# A nanobody against a DUF4440 domain-containing protein

The target is a DUF4440 domain-containing protein from Actinomycetes.

Target sequence: MSNQPDQDVVDVVETYVRGVTTADAPTVASAFSDDAHMWGYLGDEYVSVPISGFLEVVATGPDPAEWIEDYHHAIRDVEVSGDVARAVLDETGYAGANFTNYFTLVRASERWQIVSKTFMLTE

Starting nanobody, numbered sequentially along the chain: QVQLQESGGGLVQAGGSLRLSCAASGSVSRILLLTWYRQAPGKQREWVATMLLGEIIRYASSVEGRFTLSRDNAKNTVYLQMNSLKPEDTAVYYCNLFGDNKLYWGQGTQVTVSS

Computed backbone of the complex, before any changes:
């Protein structure tokens, strides 16, 4: 377990990455609060759904073997203020598309968890 | 929540063709993301094809060149044309649809390919 709050937040975002790159919806879910929500844009189309909608996409979407060779990610702009945080995840080659994901997180019951995902399809 | 209706499954001989369709039971004005996947008994779920923004189409390598997604905007229906079918294509085929900020799913249609 990390002794740094920033690393704890990074670890949660890396759990998200591991879940999507293995198509393991339970792993993705473990990075989020139960009531987390996502908002964003796929091109010019607005999206607003509970995170359970994203979990279904992970469970039924393209097999990672079809795109993982081209997948890259970077975590940046991690900022922790007590029991709240933010982080940005840049992804290239996720199922053939590129995304920037803005996360907000809380620490509750000794666990950091993502409460919001705001995203933009960048390619 | 609106359900999807998959149809077009059935029994076909190897080398034959089937056309599956996926239509929402309610009104969906905009299809943003549509995914076909399939599952045979005792097997893991397998992704087949995805249509993003009604235009960007990706196929699993196991079906590319044999299967084609298309959309009939007039009927708000998406089709999966399956040609050169093989026994290994035998499965229940499901569609998921994300549109109008809602996720829709169906109960599947059986495809059986006999040798």
């Amino acid at each position: 377990m990390s002794n740094q709050p920033d690393q704890d937040v990074v670890d949660v975002v890396e759990t998200y990455v591991r879940g999507v790159t293995t198509a393991d919806a339970p792993t993705v879910a473990s990075a989020f609060s139960d009531d987390a929500h996502m908002w964003g844009y796929l091109g010019d189309e607005y999206v607003s759904v509970p995170i359970s909608g994203f979990l279904e996409v992970v469970a039924t979407g393209p097999d990672p073997a079809e795109w993982i060779e081209d997948y890259h990610h970077a975590i940046r702009d991690v900022e922790v203020s007590g029991d709240v945080a933010r982080a940005v995840l840049d992804e290239t080659g996720y199922a053939g598309a590129n995304f920037t994901n803005y996360f907000t997180l809380v620490r509750a019951s000794e666990r950091w968890q993502i409460v919001s995902k705001t995203f933009m399809l960048t390619e | 929540q609106v359900q999807l209706q998959e149809s077009g499954g059935g029994l076909v001989q190897a080398g034959g063709s089937l056309r599956l369709s996926c239509a929402a039971s309610g009104s969906v004005s905009r299809i943003l993301l549509l995914t076909w996947y399939r599952q045979a008994p005792g097997k893991q779920r397998e992704w087949v094809a995805t249509m993003l923004l009604g235009e960007i189409i990706r196929y699993a390598s196991s079906v590319e060149g044999r299967f084609t997604l298309s959309r009939d905007n007039a009927k708000n229906t998406v089709y999966l044309q399956m040609n050169s079918l093989k026994p290994e294509d035998t499965a229940v085929y499901y569609c998921n649809l994300f549109g109008d900020n809602k996720l829709y799913w169906g109960q599947g249609t059986q495809v059986t390919v006999s040798s």

Every structure and outcome here is a computer prediction, not a measurement of binding.

## CDR1 and its neighbours in CDR3

We begin with T35→I, N96→R and N101→G in the nanobody. T35 grazes the target's T60, N96 hydrogen-bonds to it, and N101 hydrogen-bonds to the backbone of target S48. Together the mutations are predicted to be harmless. I35 packs against target V57, T60 and G61, and R96 forms a salt bridge with E56, perhaps offsetting the lost hydrogen bonds. We keep the starting design.

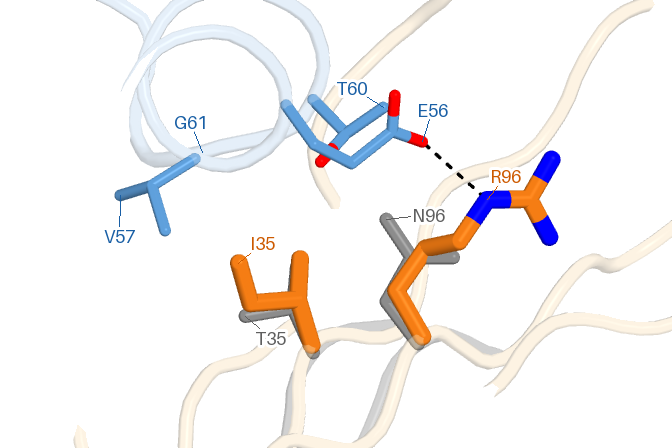
T35→I and N96→R near target E56, V57, T60 and G61, with old side chains gray, new ones orange and the target blue. In every panel, a dashed line is a polar contact in that particular model; the description keeps to bonds found in a majority of the models.

Next come L32→T and L103→G. L32 rests against target L42 and E45, and L103 against G53 on a target helix. This candidate underperforms in silico, with no reliable placement on the target. Both mutations remove nonpolar surface, so either could be responsible.

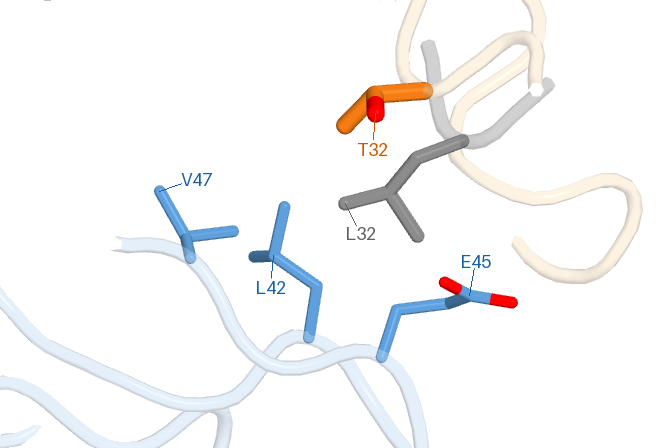
L32→T beside target L42, E45 and V47.

Now take R30→G, L32→I and L33→Q, all in CDR1. R30 forms a salt bridge with target E45, L32 meets L42 and E45, and L33 leans on V57. Predicted binding is about unchanged, so we stay with the original. The salt bridge goes and I32 only brushes L42, but Q33 hydrogen-bonds to target T60 and binder I56 reaches A97, which may compensate.

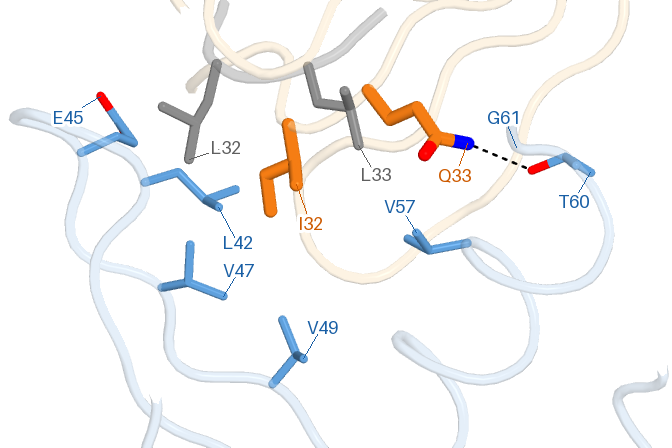
L32→I and L33→Q near target L42, E45, V57 and T60.

## Packing by the three CDRs

The next candidate combines T50→S, L52→A and L103→F. In CDR2, T50 skims target P62 and L52 packs against L42, while L103 sits on G53. The combination is predicted to weaken binding greatly, and no dependable pose emerges. Lost CDR2 packing or a bulky ring against the helix could each explain it.

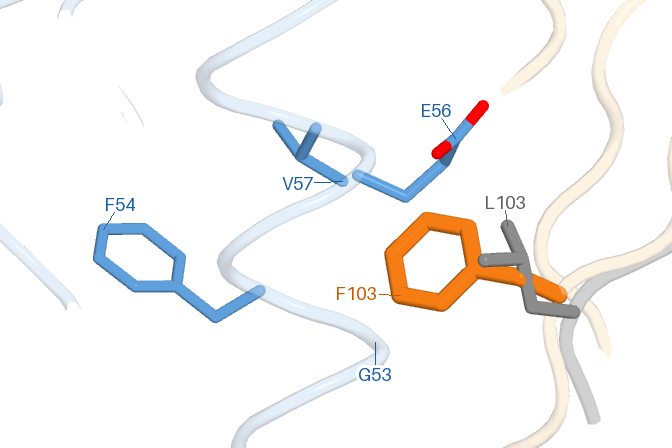
L103→F laid onto the earlier pose, near target G53, F54, E56 and V57.

What about L103→H alone, at that same contact with target G53? It is predicted to be harmful. The complex is too uncertain to inspect, but a rigid, polar ring probably suits this helix surface less well than an aliphatic chain.

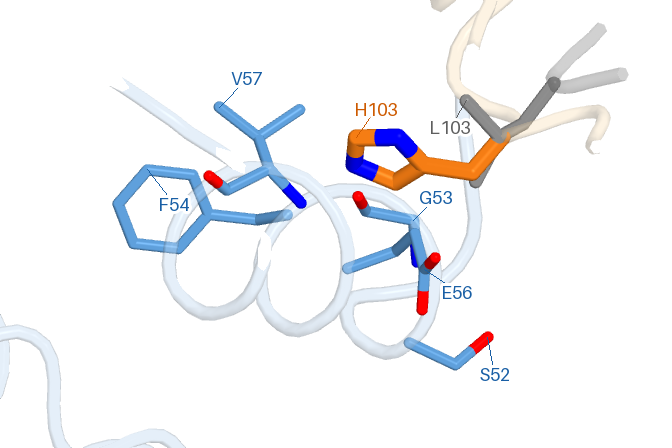
L103→H laid onto the earlier pose, near target G53, E56 and V57.

F98→A changes the CDR3 residue that covers V47 and V49 on a target strand. The candidate underperforms in silico and lacks a trustworthy pose. A methyl group presumably leaves those valines exposed.

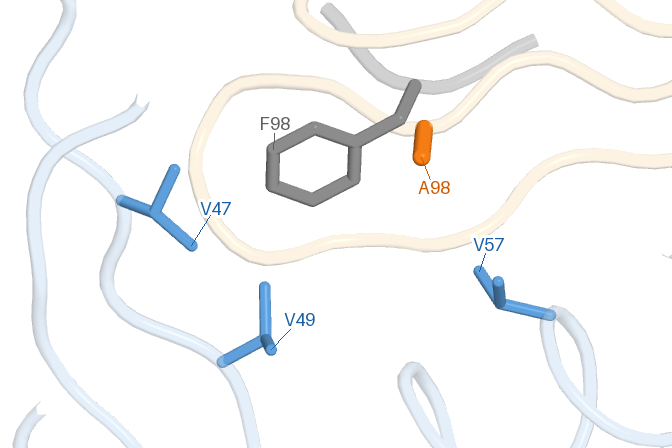
F98→A laid onto the earlier pose, near target V47, V49 and V57.

Now we pair L33→F with L103→R, replacing the leucines that touch target V57 and G53, respectively. Binding is predicted to weaken, and the placement becomes uncertain. The ring may crowd V57, or the charge may be poorly accommodated. We cannot separate the two.

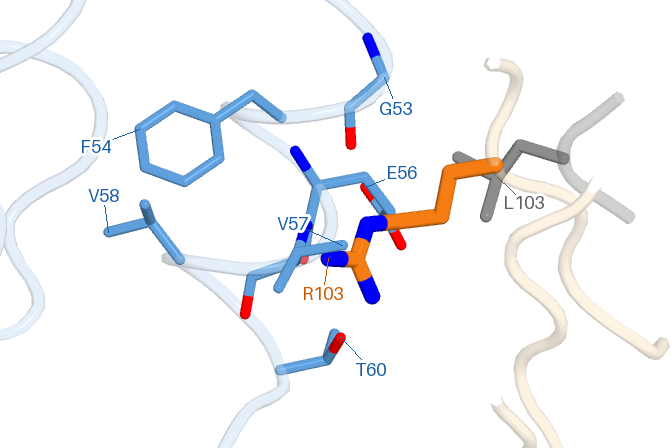
L103→R laid onto the earlier pose, near target G53, E56, V57 and T60.

L103→R appears again, with T35→I and L52→F. The original residues lie against target G53, lightly on T60, and against L42, respectively. This set is predicted to be harmful and gives no clear binding arrangement. I35 has been tolerated in other company, so suspicion falls more on R103 or F52.

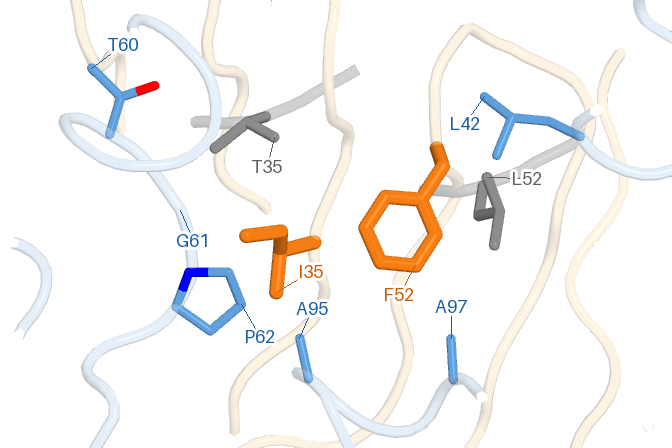
L52→F and T35→I near target L42, T60, G61 and P62.

N96→D and N101→Y replace the asparagines that hydrogen-bond to target T60 and the S48 backbone. In silico the pair underperforms, again without a settled pose. Aspartate might be repelled by target E56, which arginine reached from this position, or tyrosine might be too large beside the strand.

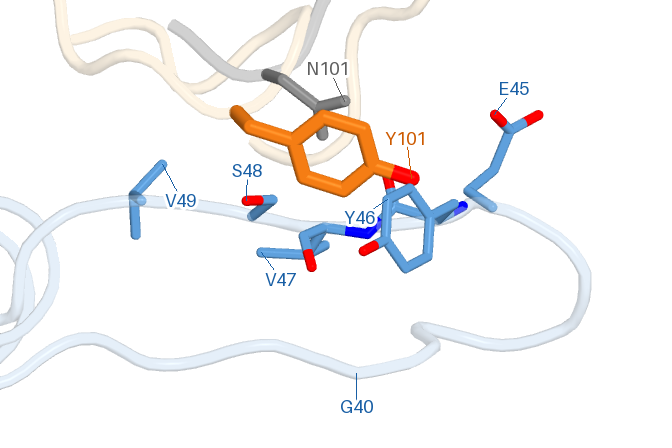
N101→Y laid onto the earlier pose, near target V47, S48 and V49.

We return to the ring over target V47 and V49 with F98→I. This is predicted to weaken binding, with no convincing pose. Since alanine and isoleucine both fall short, the valines seem to need a broad, flat partner and not merely a nonpolar one. The starting nanobody remains the best design so far.

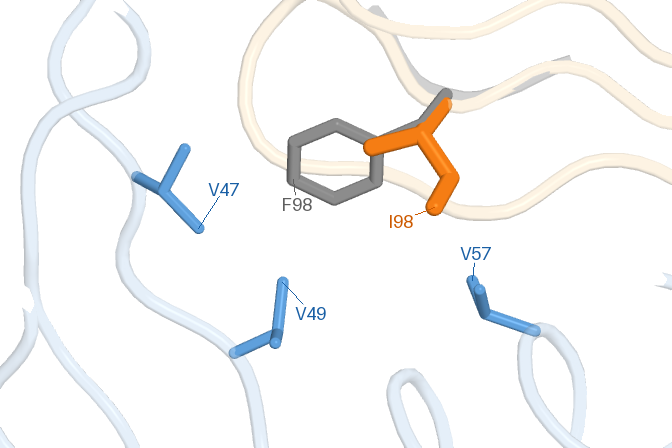
F98→I laid onto the earlier pose, near target V47, V49 and V57.

## The target's loops and the helix between them

R58→Q changes a CDR2 residue that only just reaches G96 in a target loop. The candidate outperforms the starting design in silico. Q58 hydrogen-bonds to the backbone of target A95, and binder N101 gains packing against S48. A shorter, neutral side chain apparently fits this loop better, and we carry it forward.

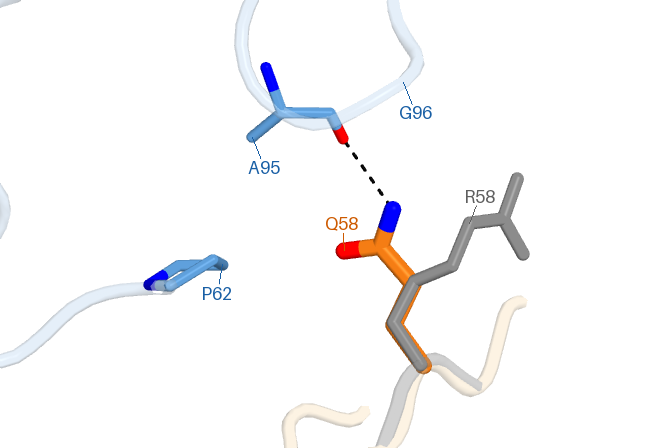
R58→Q near target P62, A95 and G96.

To that design we apply T50→W, Q58→M and D100→N. T50 has little contact with target P62, Q58 holds its hydrogen bond to A95, and D100 has no lasting partner on the target. The trio is predicted to strengthen binding. W50 packs against target V57, G61 and P62, and M58 against E66, W67 and A95, while N100 stays unengaged. Broader nonpolar packing likely outweighs the lost hydrogen bond, though the credit is shared. This becomes the best design so far.

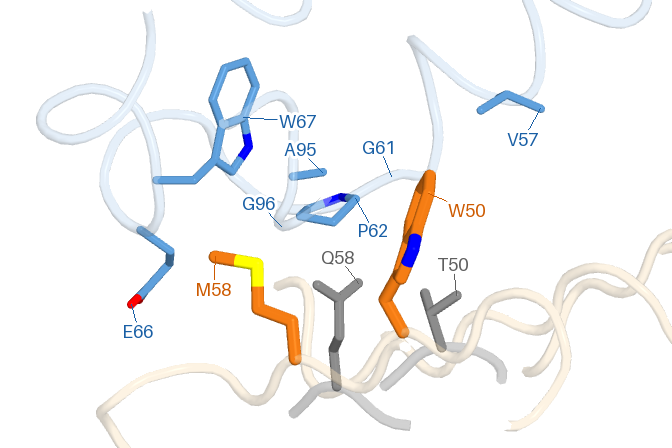
Q58→M and T50→W near target V57, P62, E66, W67 and A95.

Next are Y59→I and L103→M. Y59 grazes target E66, and L103 now lies against E56. The pair is predicted to be helpful, and we keep both. I59 makes equally little contact, but M103 spans target E56 and V57. Elsewhere, binder T35 gains a hydrogen bond to the T60 backbone and I56 meets G96 and A97, while W50 leaves V57 and W105 loses its hydrogen bond to E56. A flexible, uncharged chain may follow the helix better than the rings, arginine or glycine tried at 103, although I59 could contribute too.

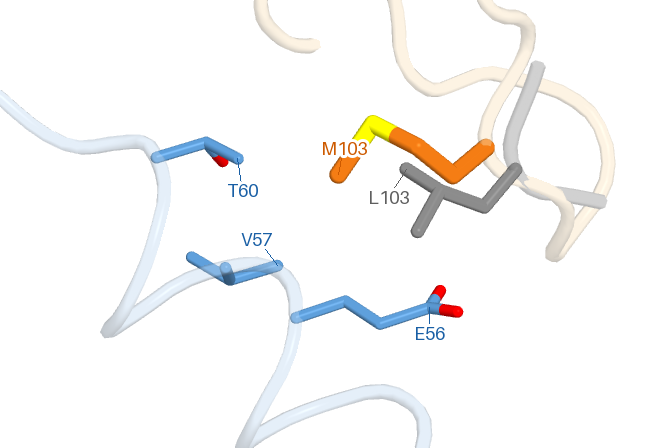
L103→M against target E56, V57 and T60.

M58→Q puts glutamine back where methionine touches target P62, E66, W67 and A95. The candidate underperforms the best design so far by a wide margin in silico. Q58 regains the backbone hydrogen bond but packs only against A95. This single mutation suggests that, in the present setting, filling the space between the loops matters more than that bond. M58 stays.

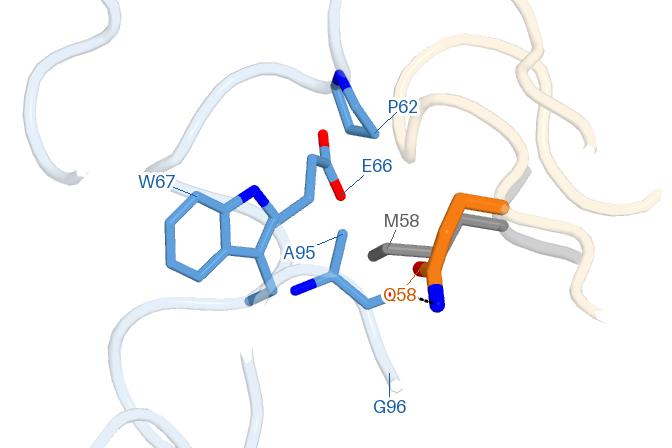
M58→Q near target P62, E66, W67 and A95.

## The CDR1 and CDR2 contact patches

L32→R replaces the leucine against target L42 and E45. It is predicted to be harmful, even though R32 forms salt bridges with D44 and E45. It no longer packs against L42, nor does binder L52, and T35 loses its hydrogen bond to T60. Exposed salt bridges often yield little because water competes for the charges, so these may not repay the disturbance. We keep leucine.

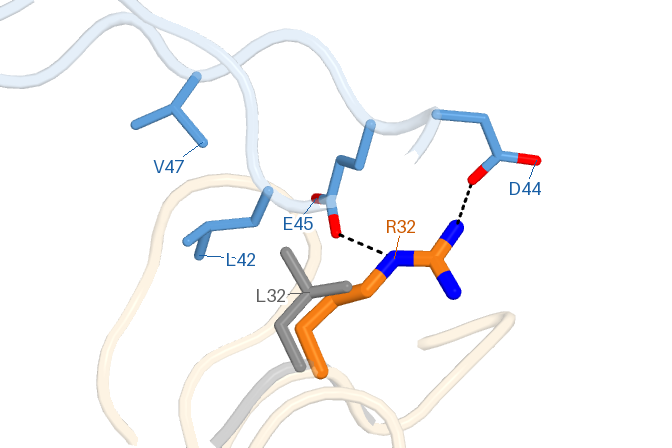
L32→R near target L42, D44, E45 and V47.

Now consider W50→T with M58→L. W50 covers target P62 and A95, which M58 also touches along with E66 and W67. Binding is predicted to weaken sharply. T50 only skims P62, and L58 keeps P62 and A95 but misses E66 and W67. Both replacements have less reach and probably leave this region underfilled, so neither is kept.

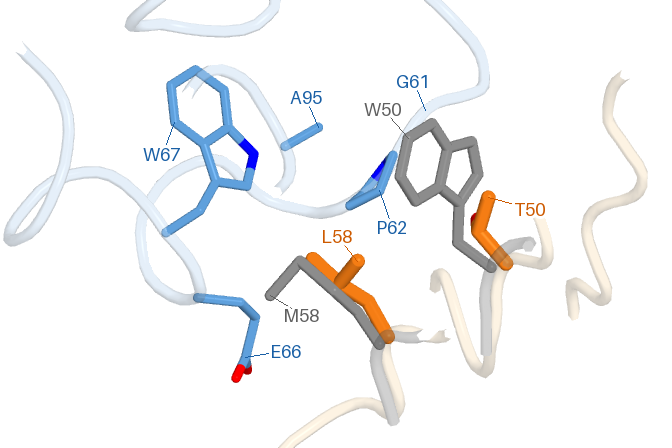
M58→L and W50→T near target P62, E66, W67 and A95.

## What this target wants

The best design overall carries T50→W, R58→M, Y59→I, D100→N and L103→M. It far outperforms the starting nanobody in silico, and its interface is predicted with confidence.

Final sequence: QVQLQESGGGLVQAGGSLRLSCAASGSVSRILLLTWYRQAPGKQREWVAWMLLGEIIMIASSVEGRFTLSRDNAKNTVYLQMNSLKPEDTAVYYCNLFGNNKMYWGQGTQVTVSS

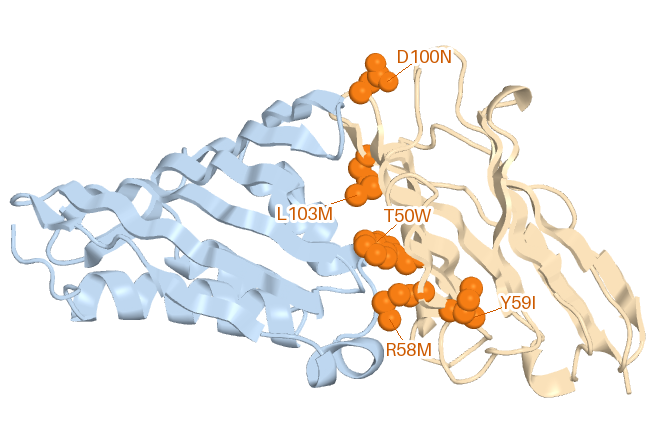
The final complex, with the target pale blue, the nanobody pale orange and the mutated side chains as orange spheres.

The predictions favor broad nonpolar packing that matches the target's shape. The clearest preferences are a long, flexible methionine at binder position 58, reaching target P62, E66, W67 and A95, and phenylalanine at 98, covering V47 and V49. They also favor tryptophan at 50 over target P62 and A95, and methionine at 103 along E56 and V57, although neither is tested alone.

Binder leucines 32, 52 and 53 cover target L42. Around this packing, binder T35, Y37 and N101 hydrogen-bond to the target's backbone, S61 bonds to E66, and R30 pairs with D44 and E45, though a candidate lacking R30 holds level. The contacts give I59 and N100 no clear role.

The predictions argue against shrinking F98, shortening the side chains at 50 and 58, placing a ring or a charge at 103, and trading the packing of L32 for salt bridges.